Designing a minibinder against a DUF2538 protein

The surface our binder covers is built mostly from helices, with a few loop residues among them, and it mixes aromatic and aliphatic side chains with polar and charged ones. It belongs to a DUF2538 domain-containing protein from Bacillaceae.

Target sequence: MYFISLEHEKNYGILMNYFKNEHQDYLRACYVAAIPKIFNRIDFSEHLNGPFDWYFKKENSKLVYSLNDGEGTNYLVDLGLHFWSGDNPFNLNNALFAWRNNGEYFKVLEQICTI

Starting binder: SKKTLKELLKEFLSGKGEDQEEILEQLNEQFNEILYKAARGKASKEEVKEAVEIMRAVFEEIEKQQ

Predicted starting complex, target first:
Amino acid sequence: MYFISLEHEKNYGILMNYFKNEHQDYLRACYVAAIPKIFNRIDFSEHLNGPFDWYFKKENSKLVYSLNDGEGTNYLVDLGLHFWSGDNPFNLNNALFAWRNNGEYFKVLEQICTI
Amino acid sequence: SKKTLKELLKEFLSGKGEDQEEILEQLNEQFNEILYKAARGKASKEEVKEAVEIMRAVFEEIEKQQ
Repeated sequence: MYFISLEHEKNYGILMNYFKNEHQDYLRACYVAAIPKIFNRIDFSEHLNGPFDWYFKKENSKLVYSLNDGEGTNYLVDLGLHFWSGDNPFNLNNALFAWRNNGEYFKVLEQICTI
Repeated sequence: SKKTLKELLKEFLSGKGEDQEEILEQLNEQFNEILYKAARGKASKEEVKEAVEIMRAVFEEIEKQQ
């Protein structure tokens, strides 16, 4: 399995152990949510139903806005949400342009499609 | 009838002028249809693998173009 870093892999282990759910939806969502820039948004002090619960809370609007970091992190979140909810739109064209200097993020797209 | 991902890739790689943005929009639409099916377990492994390989070729071309 491809990970962008050792921290990404470590975080994936944390999420998989937290949810203890090997359903394909959890595998794919946890894989993306484990990416360090995304993982740091997760609030483990509350009960979590999924790895993107933080995204949908109104009090977290500043955290969601911070994903627009010029490196395409917001498109990684959109990708993870697409596989988690099934209805979240993912703009591939915008993602590819944002990721053109971060080929590691395209490899995340490739990996999630194999899960 | 819509063009296939393979046909769109061929057109994209040929570098035919002012059509590049429209070709990318069609690639985006076709790939998102496959992603949507994949998220629901309704895409074959072969369909997903082919789509991913085609999008890798598109991404590599975008990297070349900067």

The binder has 66 residues and meets the target through its second and third helices. All structures and binding outcomes here are computational estimates, and none has been measured. Each trial makes one or more swaps in the parent sequence, the best binder so far, and these carry forward only if predicted binding improves.

Q: What happens if we swap binder Phe31 to Arg in helix 2, Glu63 to Leu in helix 3 and Gln66 to Thr at the tail?

A: The modelled interaction gets much weaker. In the parent, Phe31 rests against target Leu92 and Leu109, and Glu63 against target Arg100. The variant cannot be placed reliably, so its contacts are unknown. A charge among leucines is a plausible cause, though the three swaps are not separated.

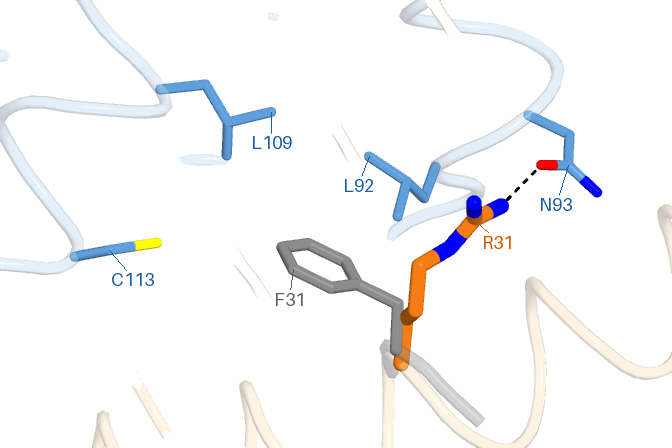
Phe31 to Arg near target Leu92 and Leu109, with the old side chain gray, the new one orange and target residues blue. In every panel, a dashed line is a polar contact in that particular model; some don't hold up in repeat predictions, and the text doesn't count them.

Q: How about Leu35 to Phe and Ala38 to Gln in helix 2, with Arg56 to Glu in helix 3?

A: Predicted binding is greatly reduced. Phe35 leaves target Phe83 and reaches His82, Leu109 and Cys113, while Gln38 adds contacts with target Phe83 and Cys113. Arg56's salt bridge to target Glu110 gives way to two neighbouring negative charges, a repulsion that may outweigh the added packing.

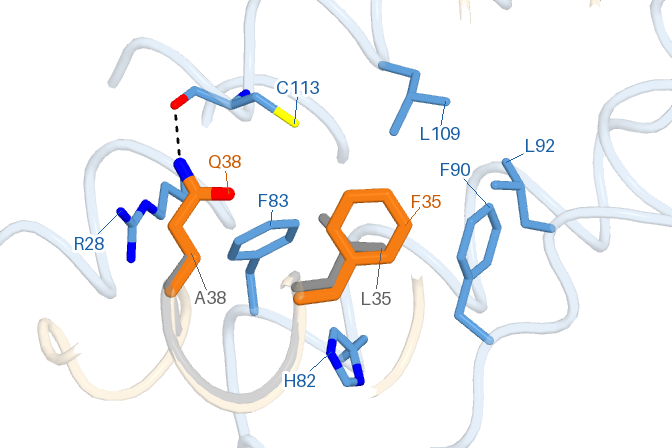
Leu35 to Phe and Ala38 to Gln, with target His82, Phe83 and Cys113.

Q: What does Phe59 to Tyr, in helix 3, do alone?

A: The predicted effect is strongly negative. Phe59 nestles among target Leu96, Trp99, Arg100, Gly103 and Phe106. Tyrosine hydrogen-bonds to the backbone of Trp99 and Arg100 but keeps only the packing with Leu96 and Arg100, and binder Glu63 slips off Arg100. In this parent, the new bonds apparently do not repay the lost packing.

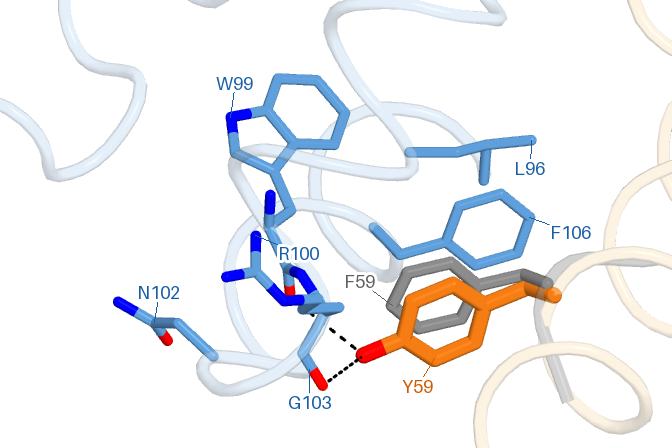
Phe59 to Tyr among target Leu96, Trp99, Arg100 and Phe106.

Q: Suppose we remove a hydroxyl in helix 2, with Tyr36 to Phe?

A: Predicted binding is essentially unchanged. Either ring only grazes target His82 and Gly86, so the hydroxyl seems to contribute little.

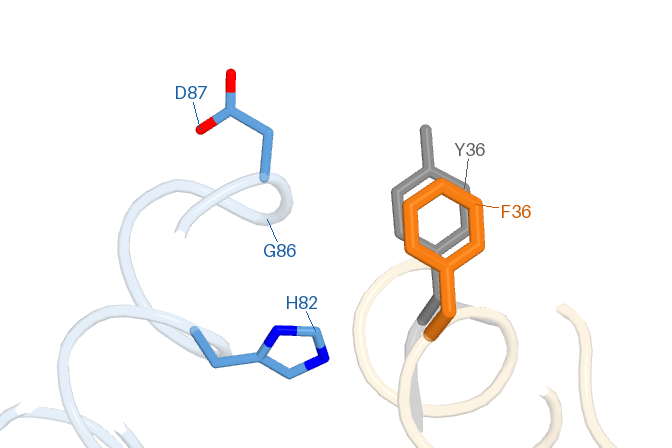
Tyr36 to Phe beside target His82 and Gly86.

Q: What follows from Phe31 to Val and Ala39 to Pro in helix 2, plus Met55 to Gly in helix 3?

A: A far weaker modelled interaction results. Val31 keeps target Leu92 but falls short of Leu109, and Gly55 gives up methionine's packing on Leu92. Binder positions 38 and 39 both lose their backbone hydrogen bonds to target Arg28. Proline and glycine also tend to destabilize helices, which may add to the cost.

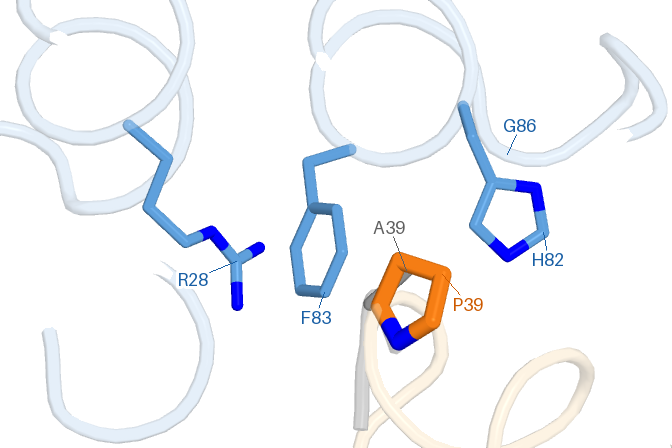
Ala39 to Pro near target Arg28, His82 and Phe83.

Q: And Glu25 to Ala and Arg40 to Glu in helix 2, with Gln66 to Phe at the tail?

A: The predicted effect is about neutral. Position 25 had little contact to lose. Arg40's salt bridge to target Asp87 disappears, while Phe66 gains packing on target Phe97 and a backbone hydrogen bond to Arg100. These changes may cancel, or each may matter little.

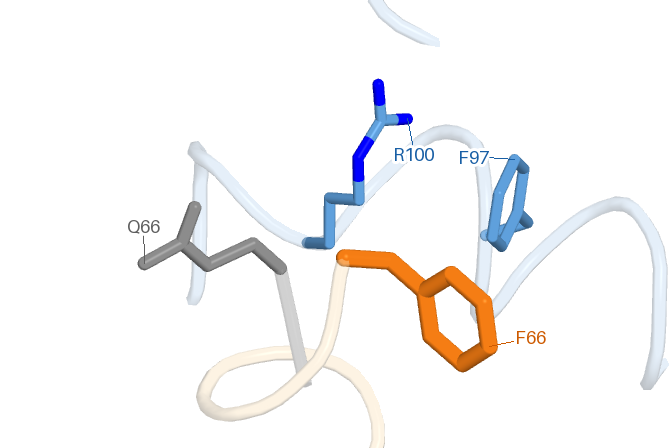
Gln66 to Phe with target Phe97 and Arg100.

Q: What does one extra carbon do in helix 3, with Val52 to Leu?

A: Predicted binding is improved, and this becomes the parent sequence. Leucine lies against target Glu110 and Cys113, just as valine does. Elsewhere, binder Leu24 and Leu35 gain backbone hydrogen bonds to target Asn93 and His82, respectively. The longer side chain may seat the binder a little differently.

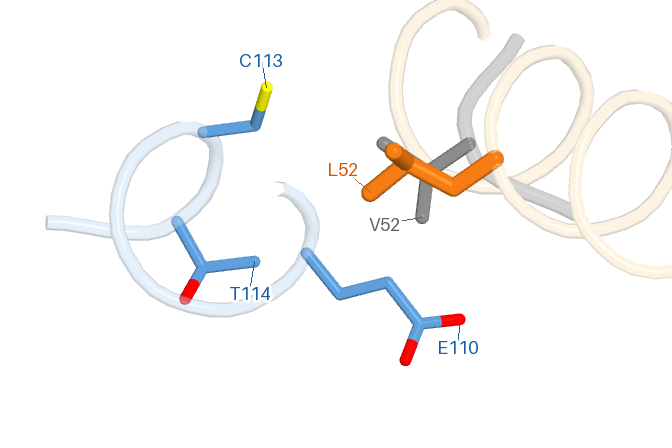
Val52 to Leu beside target Glu110, Cys113 and Thr114.

Q: How do Glu25 to His and Leu35 to Tyr in helix 2 fare with Met55 to Leu in helix 3?

A: The modelled interaction gets weaker. Tyr35 abandons target His82, Phe83 and Phe90 for Leu92, Leu109 and Cys113, and binder Phe31 loses target Leu109. Leu55 broadens its contacts, while His25 makes no lasting ones. Leaving the target's aromatic patch may be the expensive part.

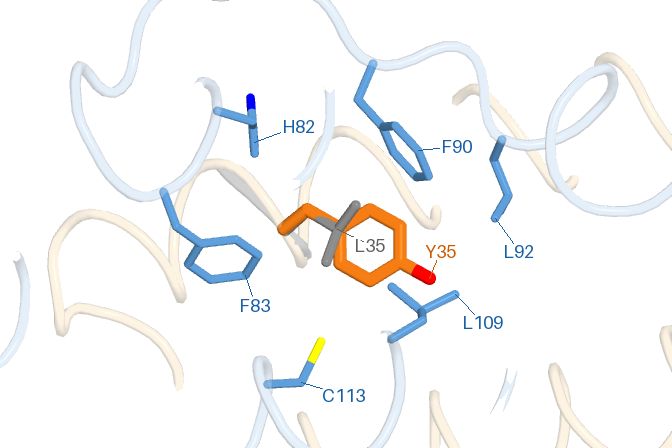
Leu35 to Tyr among target Phe83, Phe90, Leu92 and Leu109.

Q: What if Asn28 to Gly and Ala38 to Ile in helix 2 accompany Phe59 to Tyr?

A: The predicted effect is positive, and all three swaps join Leu52 in the parent sequence. Ile38 keeps the backbone hydrogen bond to target Arg28 and adds hydrophobic contact with Phe83 and Cys113. Gly28 gives up asparagine's packing and its bond to the backbone of target Leu92. Tyr59 bonds to the backbone of target Trp99, this time retaining packing on Trp99 and Phe106. Ile38 is a tempting explanation, but no swap can be credited alone.

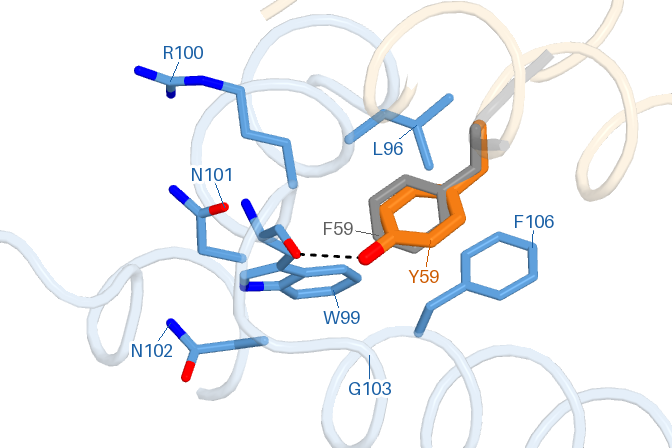
Phe59 to Tyr with target Leu96, Trp99, Arg100 and Phe106.

Q: Where do Gly28 to Thr and Asn32 to Leu in helix 2, with Glu63 to Asp, take us?

A: The modelled interaction holds about steady. Thr28 and Leu32 both settle against target Leu92, but binder Leu35 and Met55 lose it, so packing seems merely redistributed. Position 63 still only brushes target Arg100.

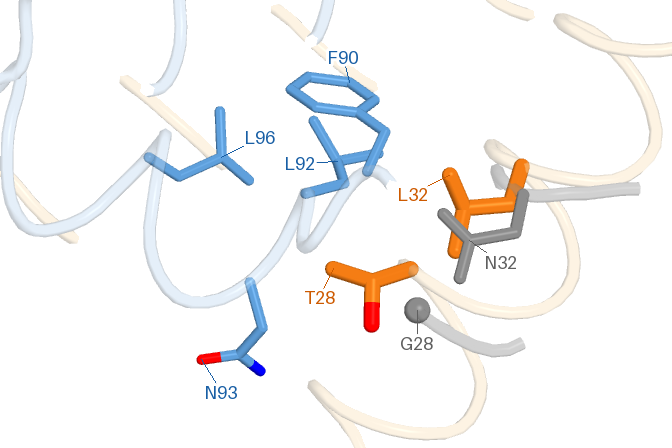
Gly28 to Thr and Asn32 to Leu near target Leu92 and Asn93.

Q: What about Leu35 to Arg by itself?

A: Predicted binding is reduced. Leucine lies against target Phe83, Phe90 and Leu92. Arginine keeps Phe83 but trades the other two for packing and hydrogen bonds at His82 and Gly86, and binder Ala39 loses its hold on target Arg28 and Phe83. Polar bonds appear to be a poor substitute for leucine's hydrophobic fit.

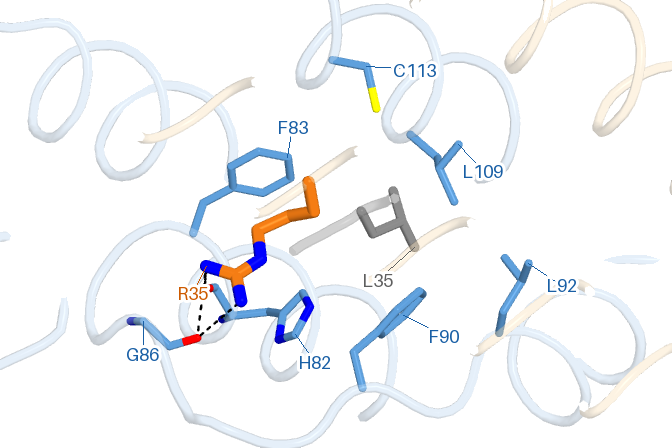
Leu35 to Arg among target His82, Phe83, Gly86 and Phe90.

Q: Suppose we add aromatic rings, with Ile38 to Trp and Arg40 to Tyr in helix 2 and Ile62 to Tyr in helix 3?

A: Predicted binding falls sharply. Trp38 spreads onto target Arg28 and Thr114 but loses the backbone hydrogen bond to Arg28. Tyr40 meets target Gly86, and Tyr62 keeps target Leu96 and Phe97 while losing Arg100. The extra bulk may disturb the fit, though we cannot say which ring is responsible.

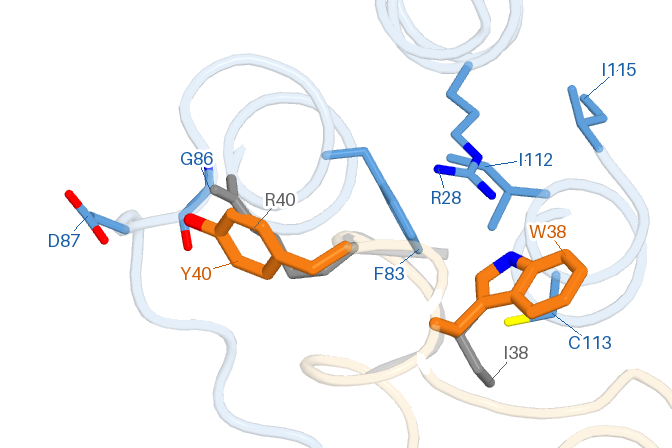
Ile38 to Trp and Arg40 to Tyr near target Arg28, Phe83, Gly86 and Cys113.

Q: What comes of Gly28 to His, Asn32 to Met and Ala39 to Glu, all in helix 2?

A: There is little change in predicted binding. His28 bonds to the backbone of target Asn93, and Met32 reaches target Phe90. Glu39 preserves alanine's contacts with target Arg28 and Phe83 but sits near the like charge of target Asp25, perhaps offsetting those gains.

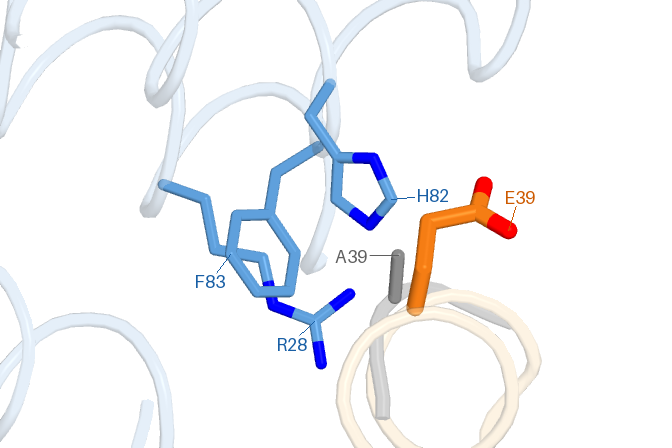
Ala39 to Glu with target Arg28, His82 and Phe83.

Q: How does the binder respond to Glu60 to Asp in helix 3?

A: The predicted effect is roughly neutral. Neither residue keeps contact with the target, and the charge is conserved. Binder Tyr59 picks up target Gly103 without evident benefit.

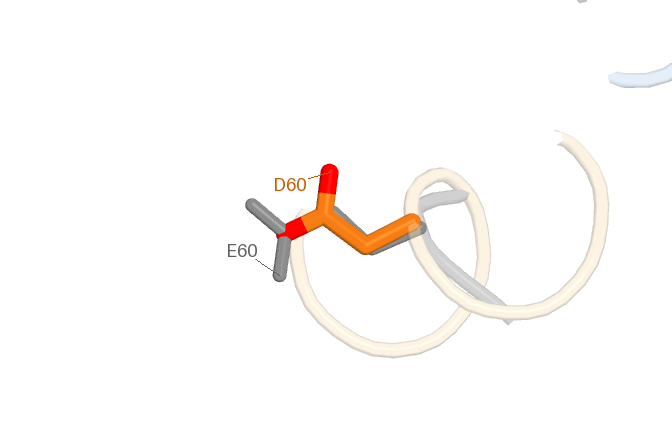
Glu60 to Asp, with no target residue close enough to be drawn.

Q: What happens with Tyr36 to Ser?

A: Predicted binding stays about level. In this parent Tyr36 leans on target His82, which serine hardly reaches, so that contact appears dispensable.

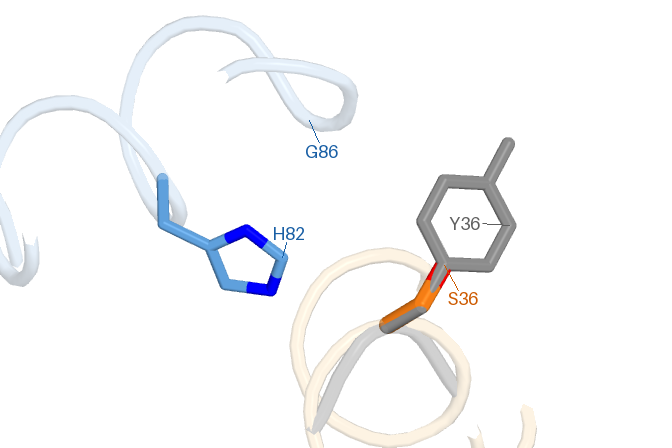
Tyr36 to Ser beside target His82 and Gly86.

Q: And if we combine Tyr36 to Lys, Tyr59 to Phe and Glu63 to Lys?

A: The modelled interaction is about as strong as before. Lys36 only skims target His82, Lys63 rests on target Arg100, and Phe59 exchanges the hydrogen bond to target Trp99 for packing on Gly103. Either ring seems workable at position 59 in this setting.

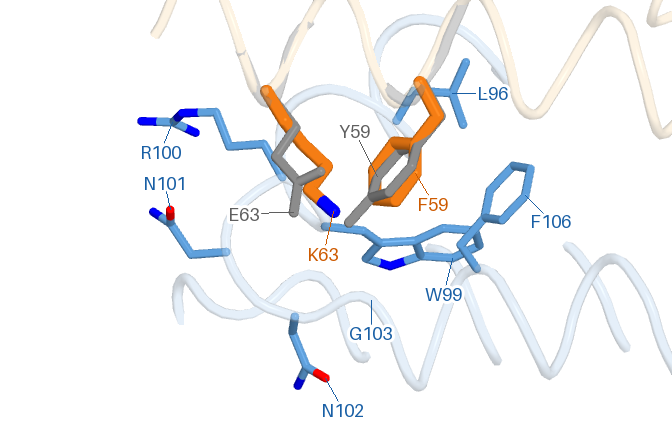
Tyr59 to Phe and Glu63 to Lys near target Trp99, Arg100 and Gly103.

Q: What do Phe31 to Tyr, Asn32 to Glu and Ala39 to Leu do together?

A: They have a large negative predicted effect. Tyr31 still meets target Leu92, Leu39 retains target Arg28 and Phe83, and position 32 loses only faint contacts. Binder Leu24 and Leu35 lose packing on target Asn93 and Leu92, respectively, but the contacts do not readily explain so large a drop.

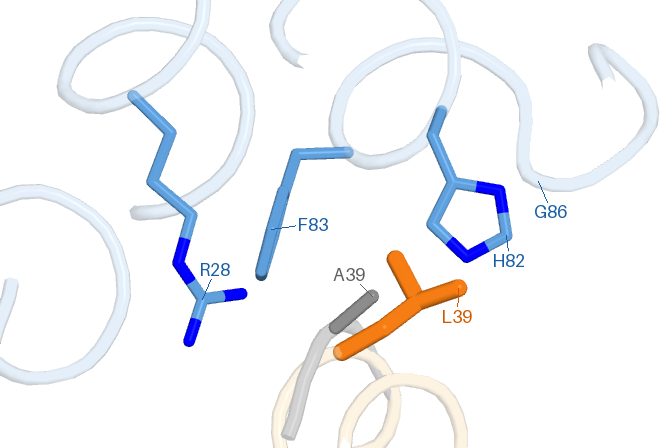
Ala39 to Leu near target Arg28 and Phe83.

Q: What if Phe31 to Tyr and Ala39 to Leu come with Tyr59 to Phe instead?

A: Again the modelled interaction gets much weaker. Tyr31 keeps target Leu92, which binder Leu35 loses. Leu39 gains target Gly86 but drops its backbone bond to target Arg28, and Phe59 regains target Gly103. The repeated result points toward Tyr31, Leu39 or both, without separating them.

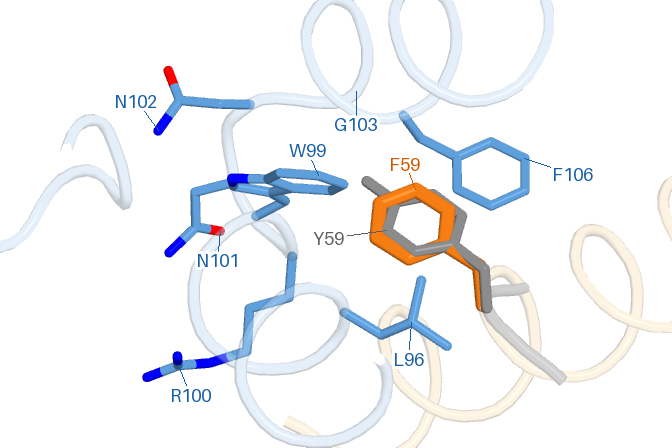
Tyr59 to Phe among target Leu96, Trp99, Gly103 and Phe106.

The best design overall carries Asn28 to Gly, Ala38 to Ile, Val52 to Leu and Phe59 to Tyr. Its predicted binding is greatly improved over the start, and its interface is modelled with confidence.

Final binder: SKKTLKELLKEFLSGKGEDQEEILEQLGEQFNEILYKIARGKASKEEVKEALEIMRAVYEEIEKQQ

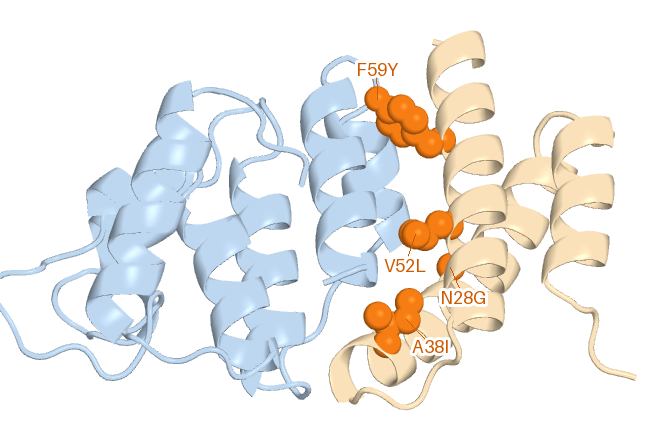
The whole final complex, with the target pale blue, the binder pale orange and side chains that differ from the start as orange spheres.

What, then, does this target want? Along binder helix 2, the predictions favor hydrophobic side chains of fitting size: Phe31 against target Leu92, Leu35 against target Phe83, Phe90 and Leu92, and Ile38 against target Phe83 and Cys113. The backbones of Ile38 and Ala39 hold target Arg28 through hydrogen bonds.

Along helix 3, they favor leucine over valine at position 52, beside target Glu110 and Cys113, the only gain traced to a single swap. The best design also keeps Met55 on target Leu92 and Phe106, Arg56 paired with target Glu110, and Ile62 on target Leu96 and Phe97. Position 59 suits an aromatic ring that stays against target Trp99 and Phe106, which tyrosine manages only in some sequences. Binder positions 28, 32, 36, 60 and 63 appear more tolerant.

The predictions argue against arginine at binder position 35. With less certainty, because the swaps come in groups, they also discourage replacing Phe31 or placing aromatics at 35, tryptophan at 38, proline or leucine at 39, glycine at 55 or a negative charge at 56. Where new hydrogen bonds come at the price of hydrophobic packing, they tend to favor keeping the packing.